The starting design is a 94-residue helical minibinder that lies against a GIY-YIG nuclease family protein from Lactococcus. It uses its first two helices to cover a strand of the target, the loop that follows, and a neighbouring helix.

Target sequence: MIDKKEAKSAYKLSKKVGAVVAYKNLETNERYIDIAPDLAGVKNRFEFAKKTGIGLPYAIEKAAKTADFELEVLEELEKDELQTIKEFKDDLKTLKEIWLEKL

Starting binder sequence: MSEEERREFAEAREAARKQHRLLLRMARRLKGEGRRLIAGAIDILRAGVEGKDVEFVREFNAWLERQLEKRPSGEIDPKATYDFLLGLYRRRNQ

In silico complex, binder last:
Amino acid sequence: MIDKKEAKSAYKLSKKVGAVVAYKNLETNERYIDIAPDLAGVKNRFEFAKKTGIGLPYAIEKAAKTADFELEVLEELEKDELQTIKEFKDDLKTLKEIWLEKL
Amino acid sequence: MSEEERREFAEAREAARKQHRLLLRMARRLKGEGRRLIAGAIDILRAGVEGKDVEFVREFNAWLERQLEKRPSGEIDPKATYDFLLGLYRRRNQ
């Protein structure tokens, strides 16, 4: 349990970081590319999903029943304090499109 | 690190984030070759920022300010952007 002072300090030091991520099927090497507006949250949900099968993107749910997946971070993006959440997600979507064109 | 150096580093990091967002907004409005040029520009910017090259970021920022002052619409040429960043990166990494 984090005390109030540590929680306040962690909040002040934390930056809102998103990313373009890839869920890689370790059996086929195919990658499903998606945005992660909260990268730390997506990492935590992915680890939980590996144990439980719950919380994976819909697009990979069927394959994940029979194959292991790895979460790769392709490119991180820091949110500006003055950006709205919508503006930040739009930036991530554009970055995802760029990655899809390169892969 | 001195207080002046810390301020310069923080300013460069903020400028780089703004530069990145500008390039992403340009790419969103482009298709074809122009979009590919801006995607390449983003890659070069990322390489310069990952190298922690404060002067690289400052020179690009100064270049951008000049482009925006010269253009009534505020639009910047994708090829000019790519060529400038590539040339800058090469000069600083020879």

On binder helix 1, L24 rests among target L77, D91, T94 and L95, while R17 and R21 form salt bridges with target E78 and D80. From helix 2, binder R35 pairs with target E97 and E101, binder D43 with target K102, and binder R46 with target E75.

All structures and binding outcomes described here are computational predictions, and none comes from an assay. Each variant is built on the current lead, the best design so far, and is compared with it. Swaps always refer to binder residues.

L24→Q, in helix 1, lowers predicted affinity. The leucine touches two target leucines, L77 and L95, and with glutamine no reliable pose is found. A likely reason is that an amide is costly to remove from water when its new surroundings are largely nonpolar. The starting design remains the current lead.

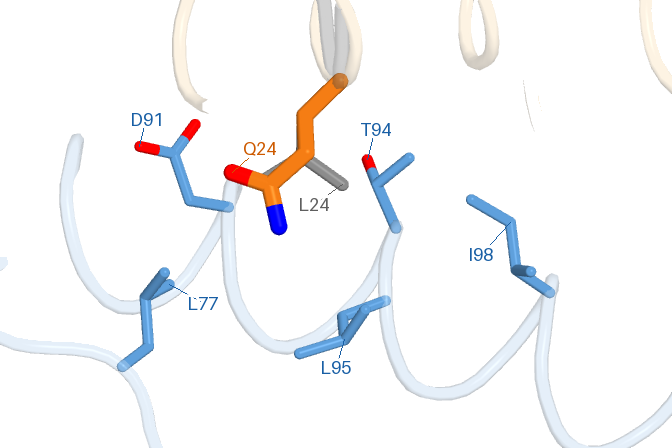
L24→Q overlaid on the earlier pose, with the old side chain in gray, the new one in orange, and target L77, D91, T94, L95 and I98 in blue. Dashes in these pictures mark polar contacts in a single prediction; the discussion ignores those that don't recur across predictions.

With H20→V + A39→Y, predicted binding is reduced. H20 in helix 1 grazes target E75, L77 and L95, and A39 in helix 2 grazes target I98. The variant cannot be placed with confidence. Tyrosine may be too bulky, or valine may suit the acidic strand poorly, but the two effects cannot be separated.

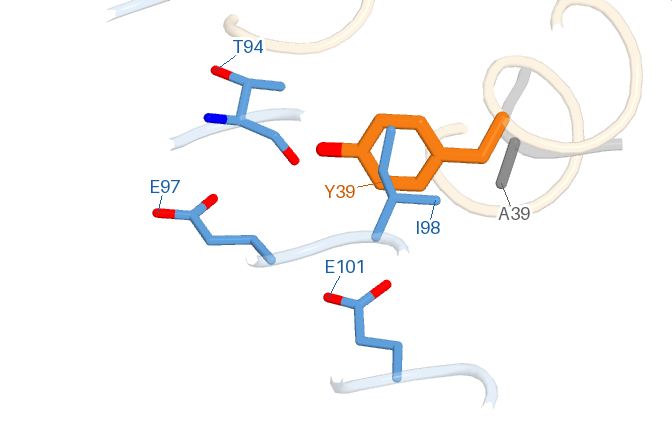
A39→Y overlaid on the earlier pose, near target T94, E97, I98 and E101.

R28→A is expected to enhance affinity. At the end of helix 1, the arginine makes only glancing contact with target D90 and T94, whereas alanine settles against T94. Binder R25 also gains a salt bridge to target D91, suggesting that the smaller side chain lets the helices fit together better. This variant becomes the current lead.

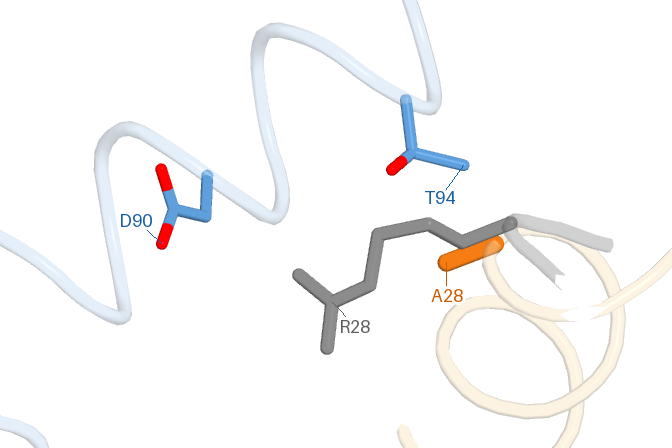
R28→A beside target D90 and T94.

For H20→K, predicted affinity is much higher. Histidine only brushes target E75 and L77. Lysine forms a salt bridge with target E75, donates a hydrogen bond to the backbone of target E76, and lies against target L77. Both parts of the side chain seem useful: the hydrocarbon stem packs while the charged tip reaches polar partners. K20 is carried forward with A28.

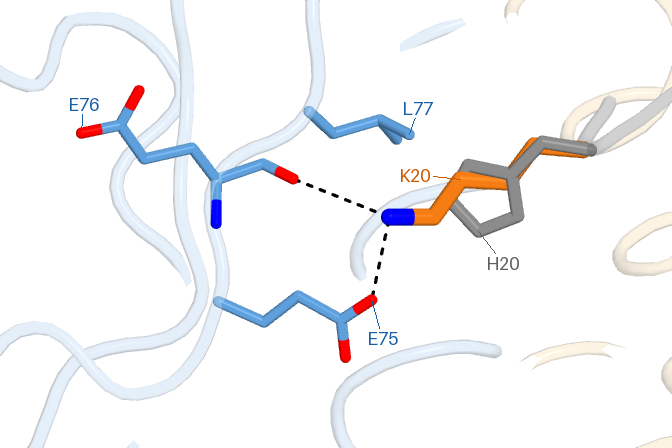
H20→K beside target E75, E76 and L77.

K20→A + L22→A is predicted to be very damaging. Alanine cannot reproduce the lysine's interactions with the target strand, and no dependable pose emerges. Binder L22 has no lasting target contact, so position 20 is the likelier cause, although an effect of L22→A on the binder's own fold cannot be excluded.

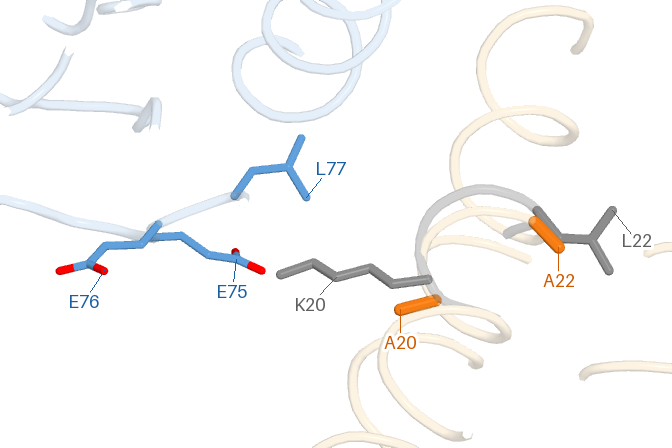
K20→A + L22→A, with target E75, E76 and L77.

The variant L24→H + A28→T is far inferior by the score. In the current lead, L24 sits against target L77 and L95, and A28 against target T94; after the swaps, the binder's placement is uncertain. Histidine brings polarity to a nonpolar patch and threonine adds a branch at a close contact, so either could be responsible.

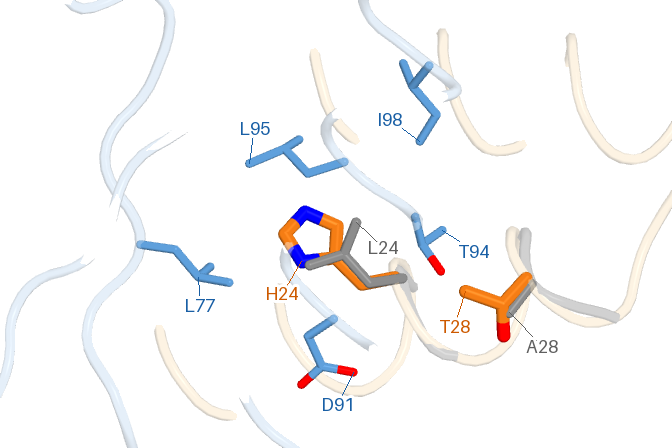
L24→H + A28→T overlaid on the earlier pose, with target L77, T94 and L95.

K20→S sharply reduces predicted binding. Serine keeps no stable contact with the target, so the salt bridge to target E75, the hydrogen bond to E76 and the packing against L77 all disappear. This single swap suggests that polarity alone is insufficient here, and that the position needs lysine's reach, its charge, or both.

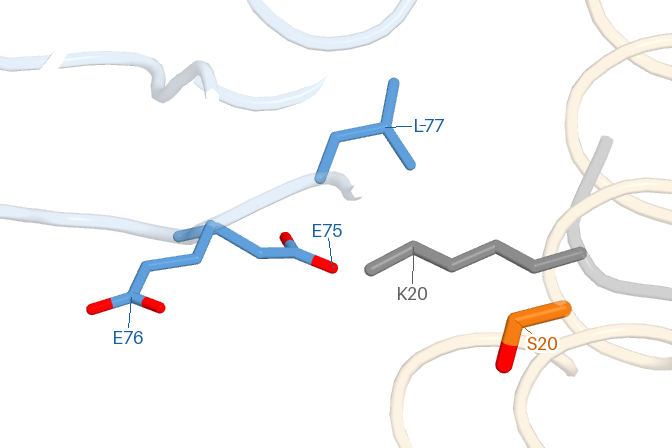
K20→S beside target E75, E76 and L77.

In helix 2, D43→R gives much lower predicted affinity. The aspartate pairs with target K102, and the arginine variant has no convincing pose. Reversing the charge plausibly turns attraction into repulsion, especially with binder R46 already near that lysine. Even on a mostly acidic surface, the local partner matters.

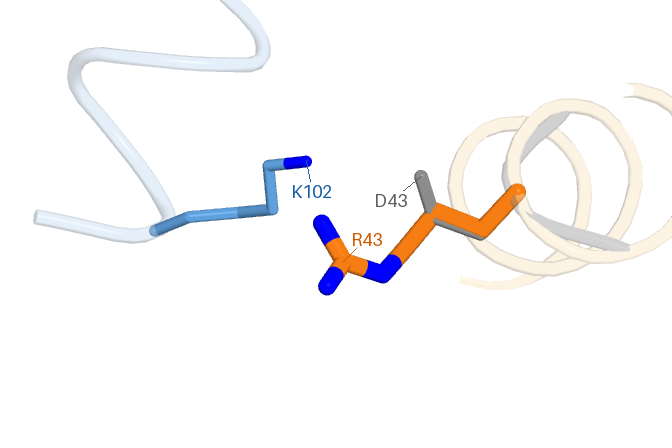
D43→R overlaid on the earlier pose, next to target K102.

R25→L + A28→T is expected to reduce affinity greatly. Leucine cannot maintain the arginine's salt bridge to target D91, threonine alters the side chain that meets target T94, and the complex is no longer confidently modelled. Threonine has now appeared in two unfavorable pairs, but neither isolates its effect.

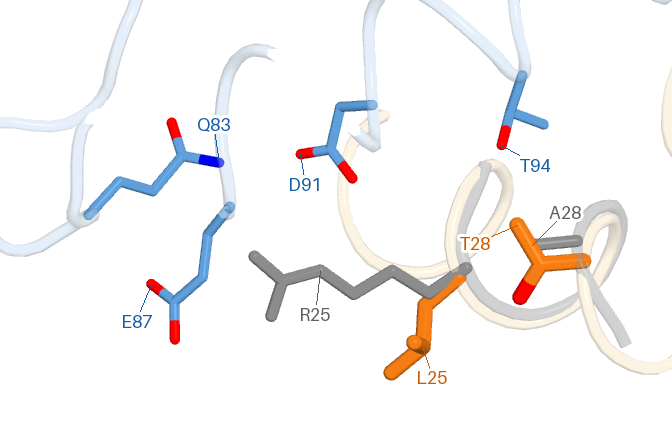
R25→L + A28→T overlaid on the earlier pose, with target Q83, E87, D91 and T94.

With A27→K, predicted binding is strongly reduced. This helix 1 alanine lightly touches target T94 and I98. The lysine instead forms a salt bridge with target E75, with the binder in a different pose. It probably cannot fit where alanine sits, and a new salt bridge need not make up for a disturbed interface.

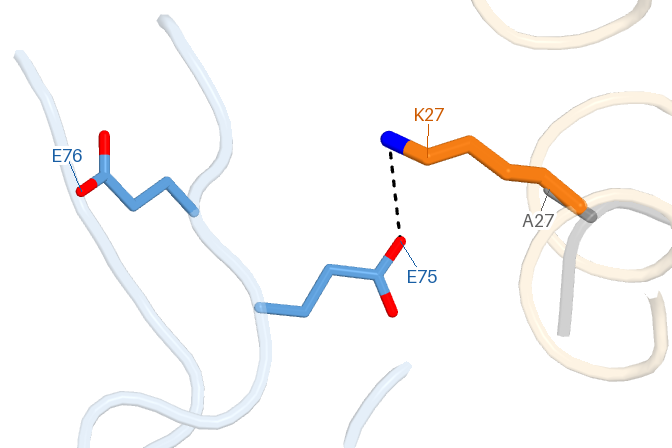
A27→K with target E75 and E76, the old binder overlaid on the new pose.

R21→L + D43→E is inferior by the score. R21 contacts target D80 and Q83 and forms a salt bridge with D80, while leucine meets target L77 instead. Binder R17 picks up a bridge to target D80, and binder R13 loses one to target E78. At position 43, glutamate preserves the pairing with target K102. The contact changes therefore point toward position 21, without proving it responsible.

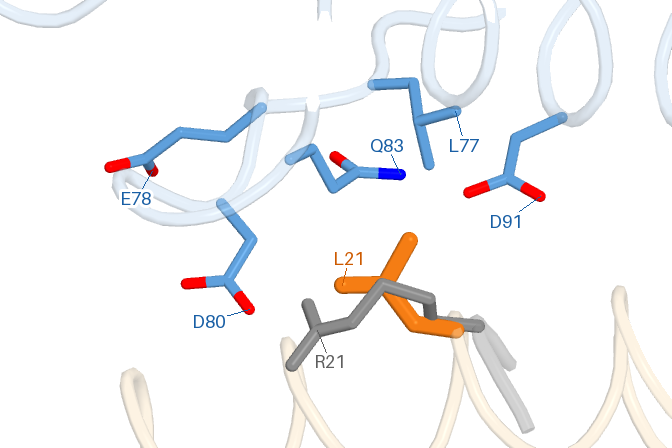
R21→L among target L77, E78, D80, Q83 and D91.

E14→R, in helix 1, is predicted to be highly damaging. The glutamate lies near target D80, so a positive charge might look attractive, yet the variant yields no trustworthy pose. The contacts do not explain this result.

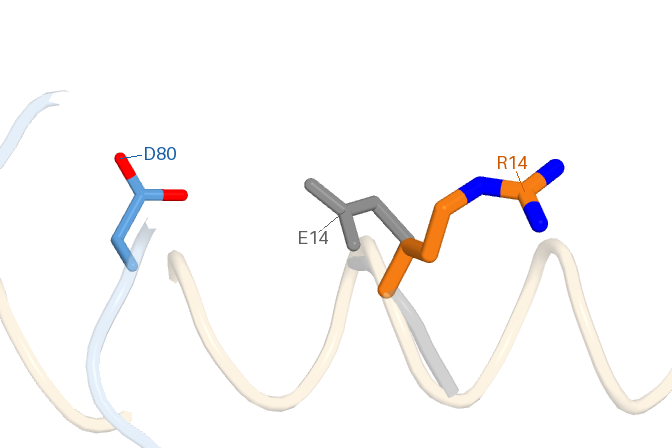
E14→R overlaid on the earlier pose, near target D80.

L24→Q, now made in the design carrying K20 and A28, leaves predicted affinity far lower. Once more, replacing the leucine that lies against target L77 and L95 leaves the pose unresolved. The added contacts nearby apparently cannot substitute for this hydrophobic centre.

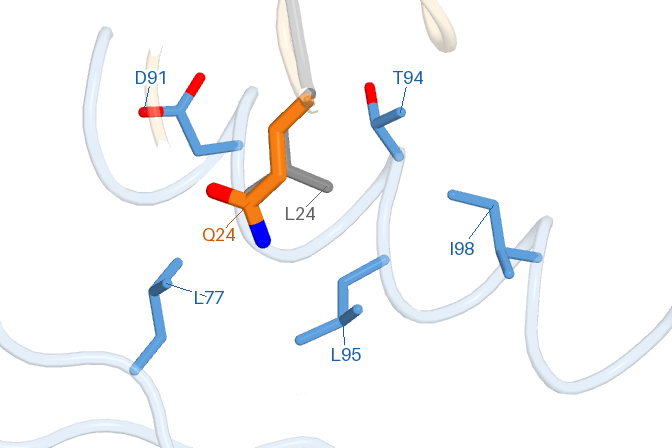
L24→Q overlaid on the earlier pose, among target L77, D91, T94, L95 and I98.

On its own, R21→L reduces predicted binding. Leucine again trades the contacts with target D80 and Q83 for one with target L77. Binder R17 shifts to target D80, and both it and binder R13 lose their bridges to target E78. The extra nonpolar contact seems not to repay the disruption of this charged network, and the loss occurs without D43→E.

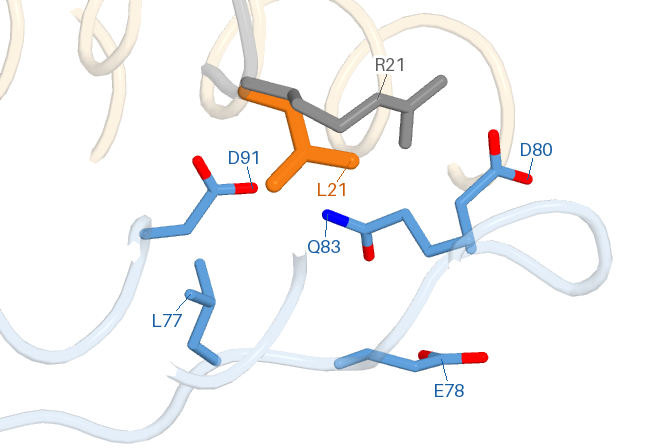
R21→L with target L77, E78, D80 and Q83.

Predicted affinity is lower for A28→R + R35→K. The restored arginine leans on target D90, where alanine meets target T94. In helix 2, lysine keeps the bridge to target E97 but not the one to E101, perhaps because it lacks arginine's broad, forked tip. The earlier comparison at position 28 favors alanine, so any separate cost of R35→K is uncertain.

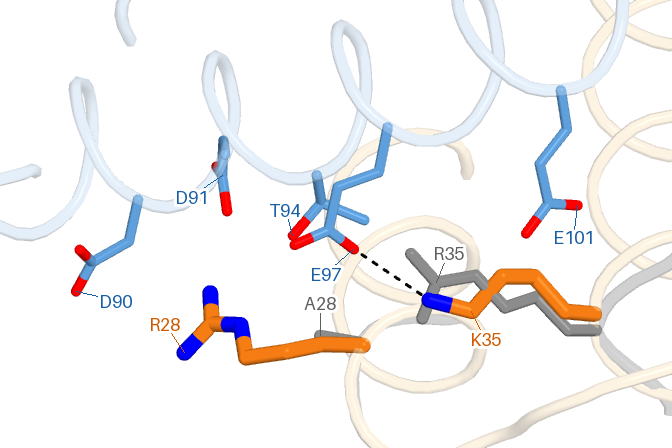
A28→R + R35→K with target D90, T94, E97 and E101.

With R17→E + R29→P, predicted binding is improved. R17 forms a salt bridge with target E78 but also lies near the positive target K15. Glutamate stays against E78 despite their like charges and is modelled with a hydrogen bond to its backbone. Binder R21 also gains a hydrogen bond to that backbone, and binder L24 adds contact with target T94.

Position 29 is in a loop and has no persistent target contact before or after. Proline may stiffen the loop, and glutamate may relieve repulsion from target K15, but neither can be credited alone. Both swaps join the current lead.

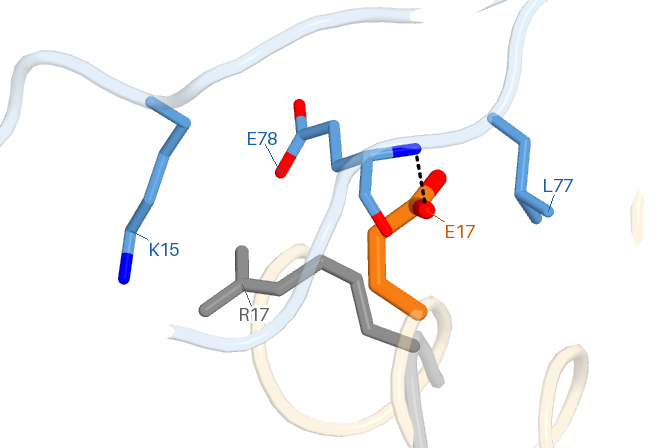
R17→E beside target K15, L77 and E78.

Q67→E leaves predicted binding essentially unchanged. Neither side chain engages the target from this site in helix 3, which probably explains why the added charge matters little. The swap is not kept.

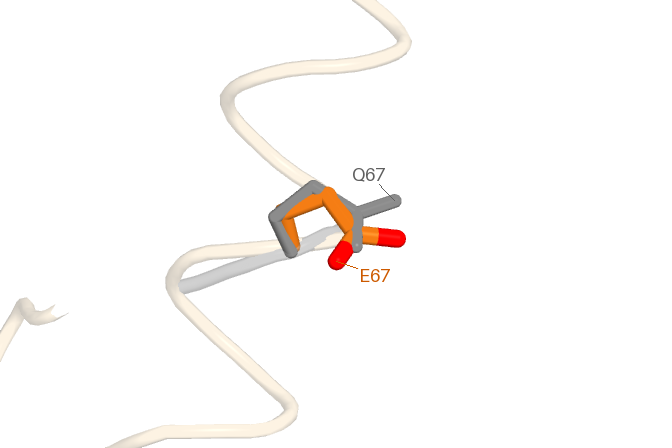
Q67→E, with no target residue close enough to be drawn.

A27→D is expected to reduce affinity substantially. Where alanine just reaches target T94 and I98, aspartate presses against T94, and binder E17 loses its hydrogen bond to the backbone of target E78. Since lysine also fares badly here, the trouble is probably added bulk or a buried charge of either sign.

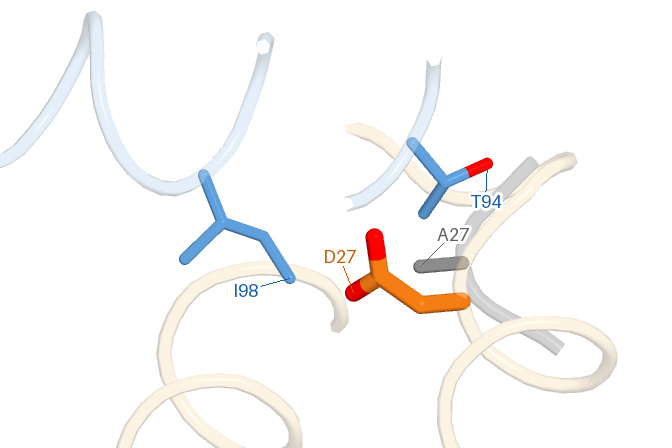
A27→D beside target T94 and I98.

E14→Q is predicted to be tolerated, with no clear gain or loss. In the current lead, the glutamate only skims target K15, and glutamine makes no regular contact. The negative charge thus seems dispensable, so its removal is unlikely to explain the arginine result. The current lead stays as it is.

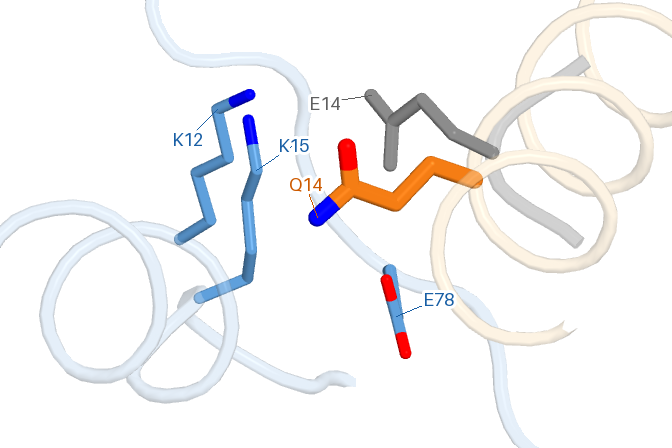
E14→Q with target K12, K15 and E78.

The best design overall carries R17→E + H20→K + R28→A + R29→P. It is far superior to the start by the score, and its interface is predicted with confidence.

Final binder sequence: MSEEERREFAEAREAAEKQKRLLLRMAAPLKGEGRRLIAGAIDILRAGVEGKDVEFVREFNAWLERQLEKRPSGEIDPKATYDFLLGLYRRRNQ

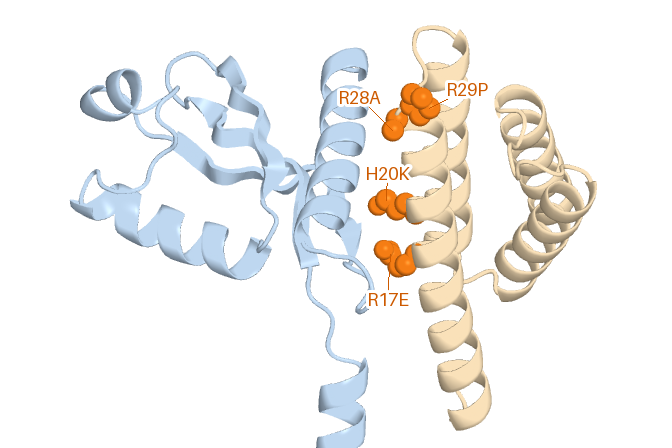
The whole final complex, with the target in pale blue, the binder in pale orange, and side chains that differ from the start as orange spheres.

Against this target, the predictions favor a small hydrophobic centre surrounded by matched charges. Binder position 24 is best served by leucine, facing target L77 and L95, and position 20 by lysine, reaching target E75 and the backbone of E76. Along the target helix, alanine is favored at binder positions 27 and 28, and it also fits at 39, against target I98.

Around this centre, the preferred design pairs binder R13, R21, R25 and R46 with target E78, D80, D91 and E75, respectively. Binder R35 spans target E97 and E101, and an acid at binder position 43 meets target K102. Among these, single swaps support only R21 and D43. Binder E17 and P29 are favored as a pair.

The predictions argue against a polar side chain at binder position 24, a short one at 20, leucine at 21, a larger, charged one at 27, and arginine at 14, 28 or 43.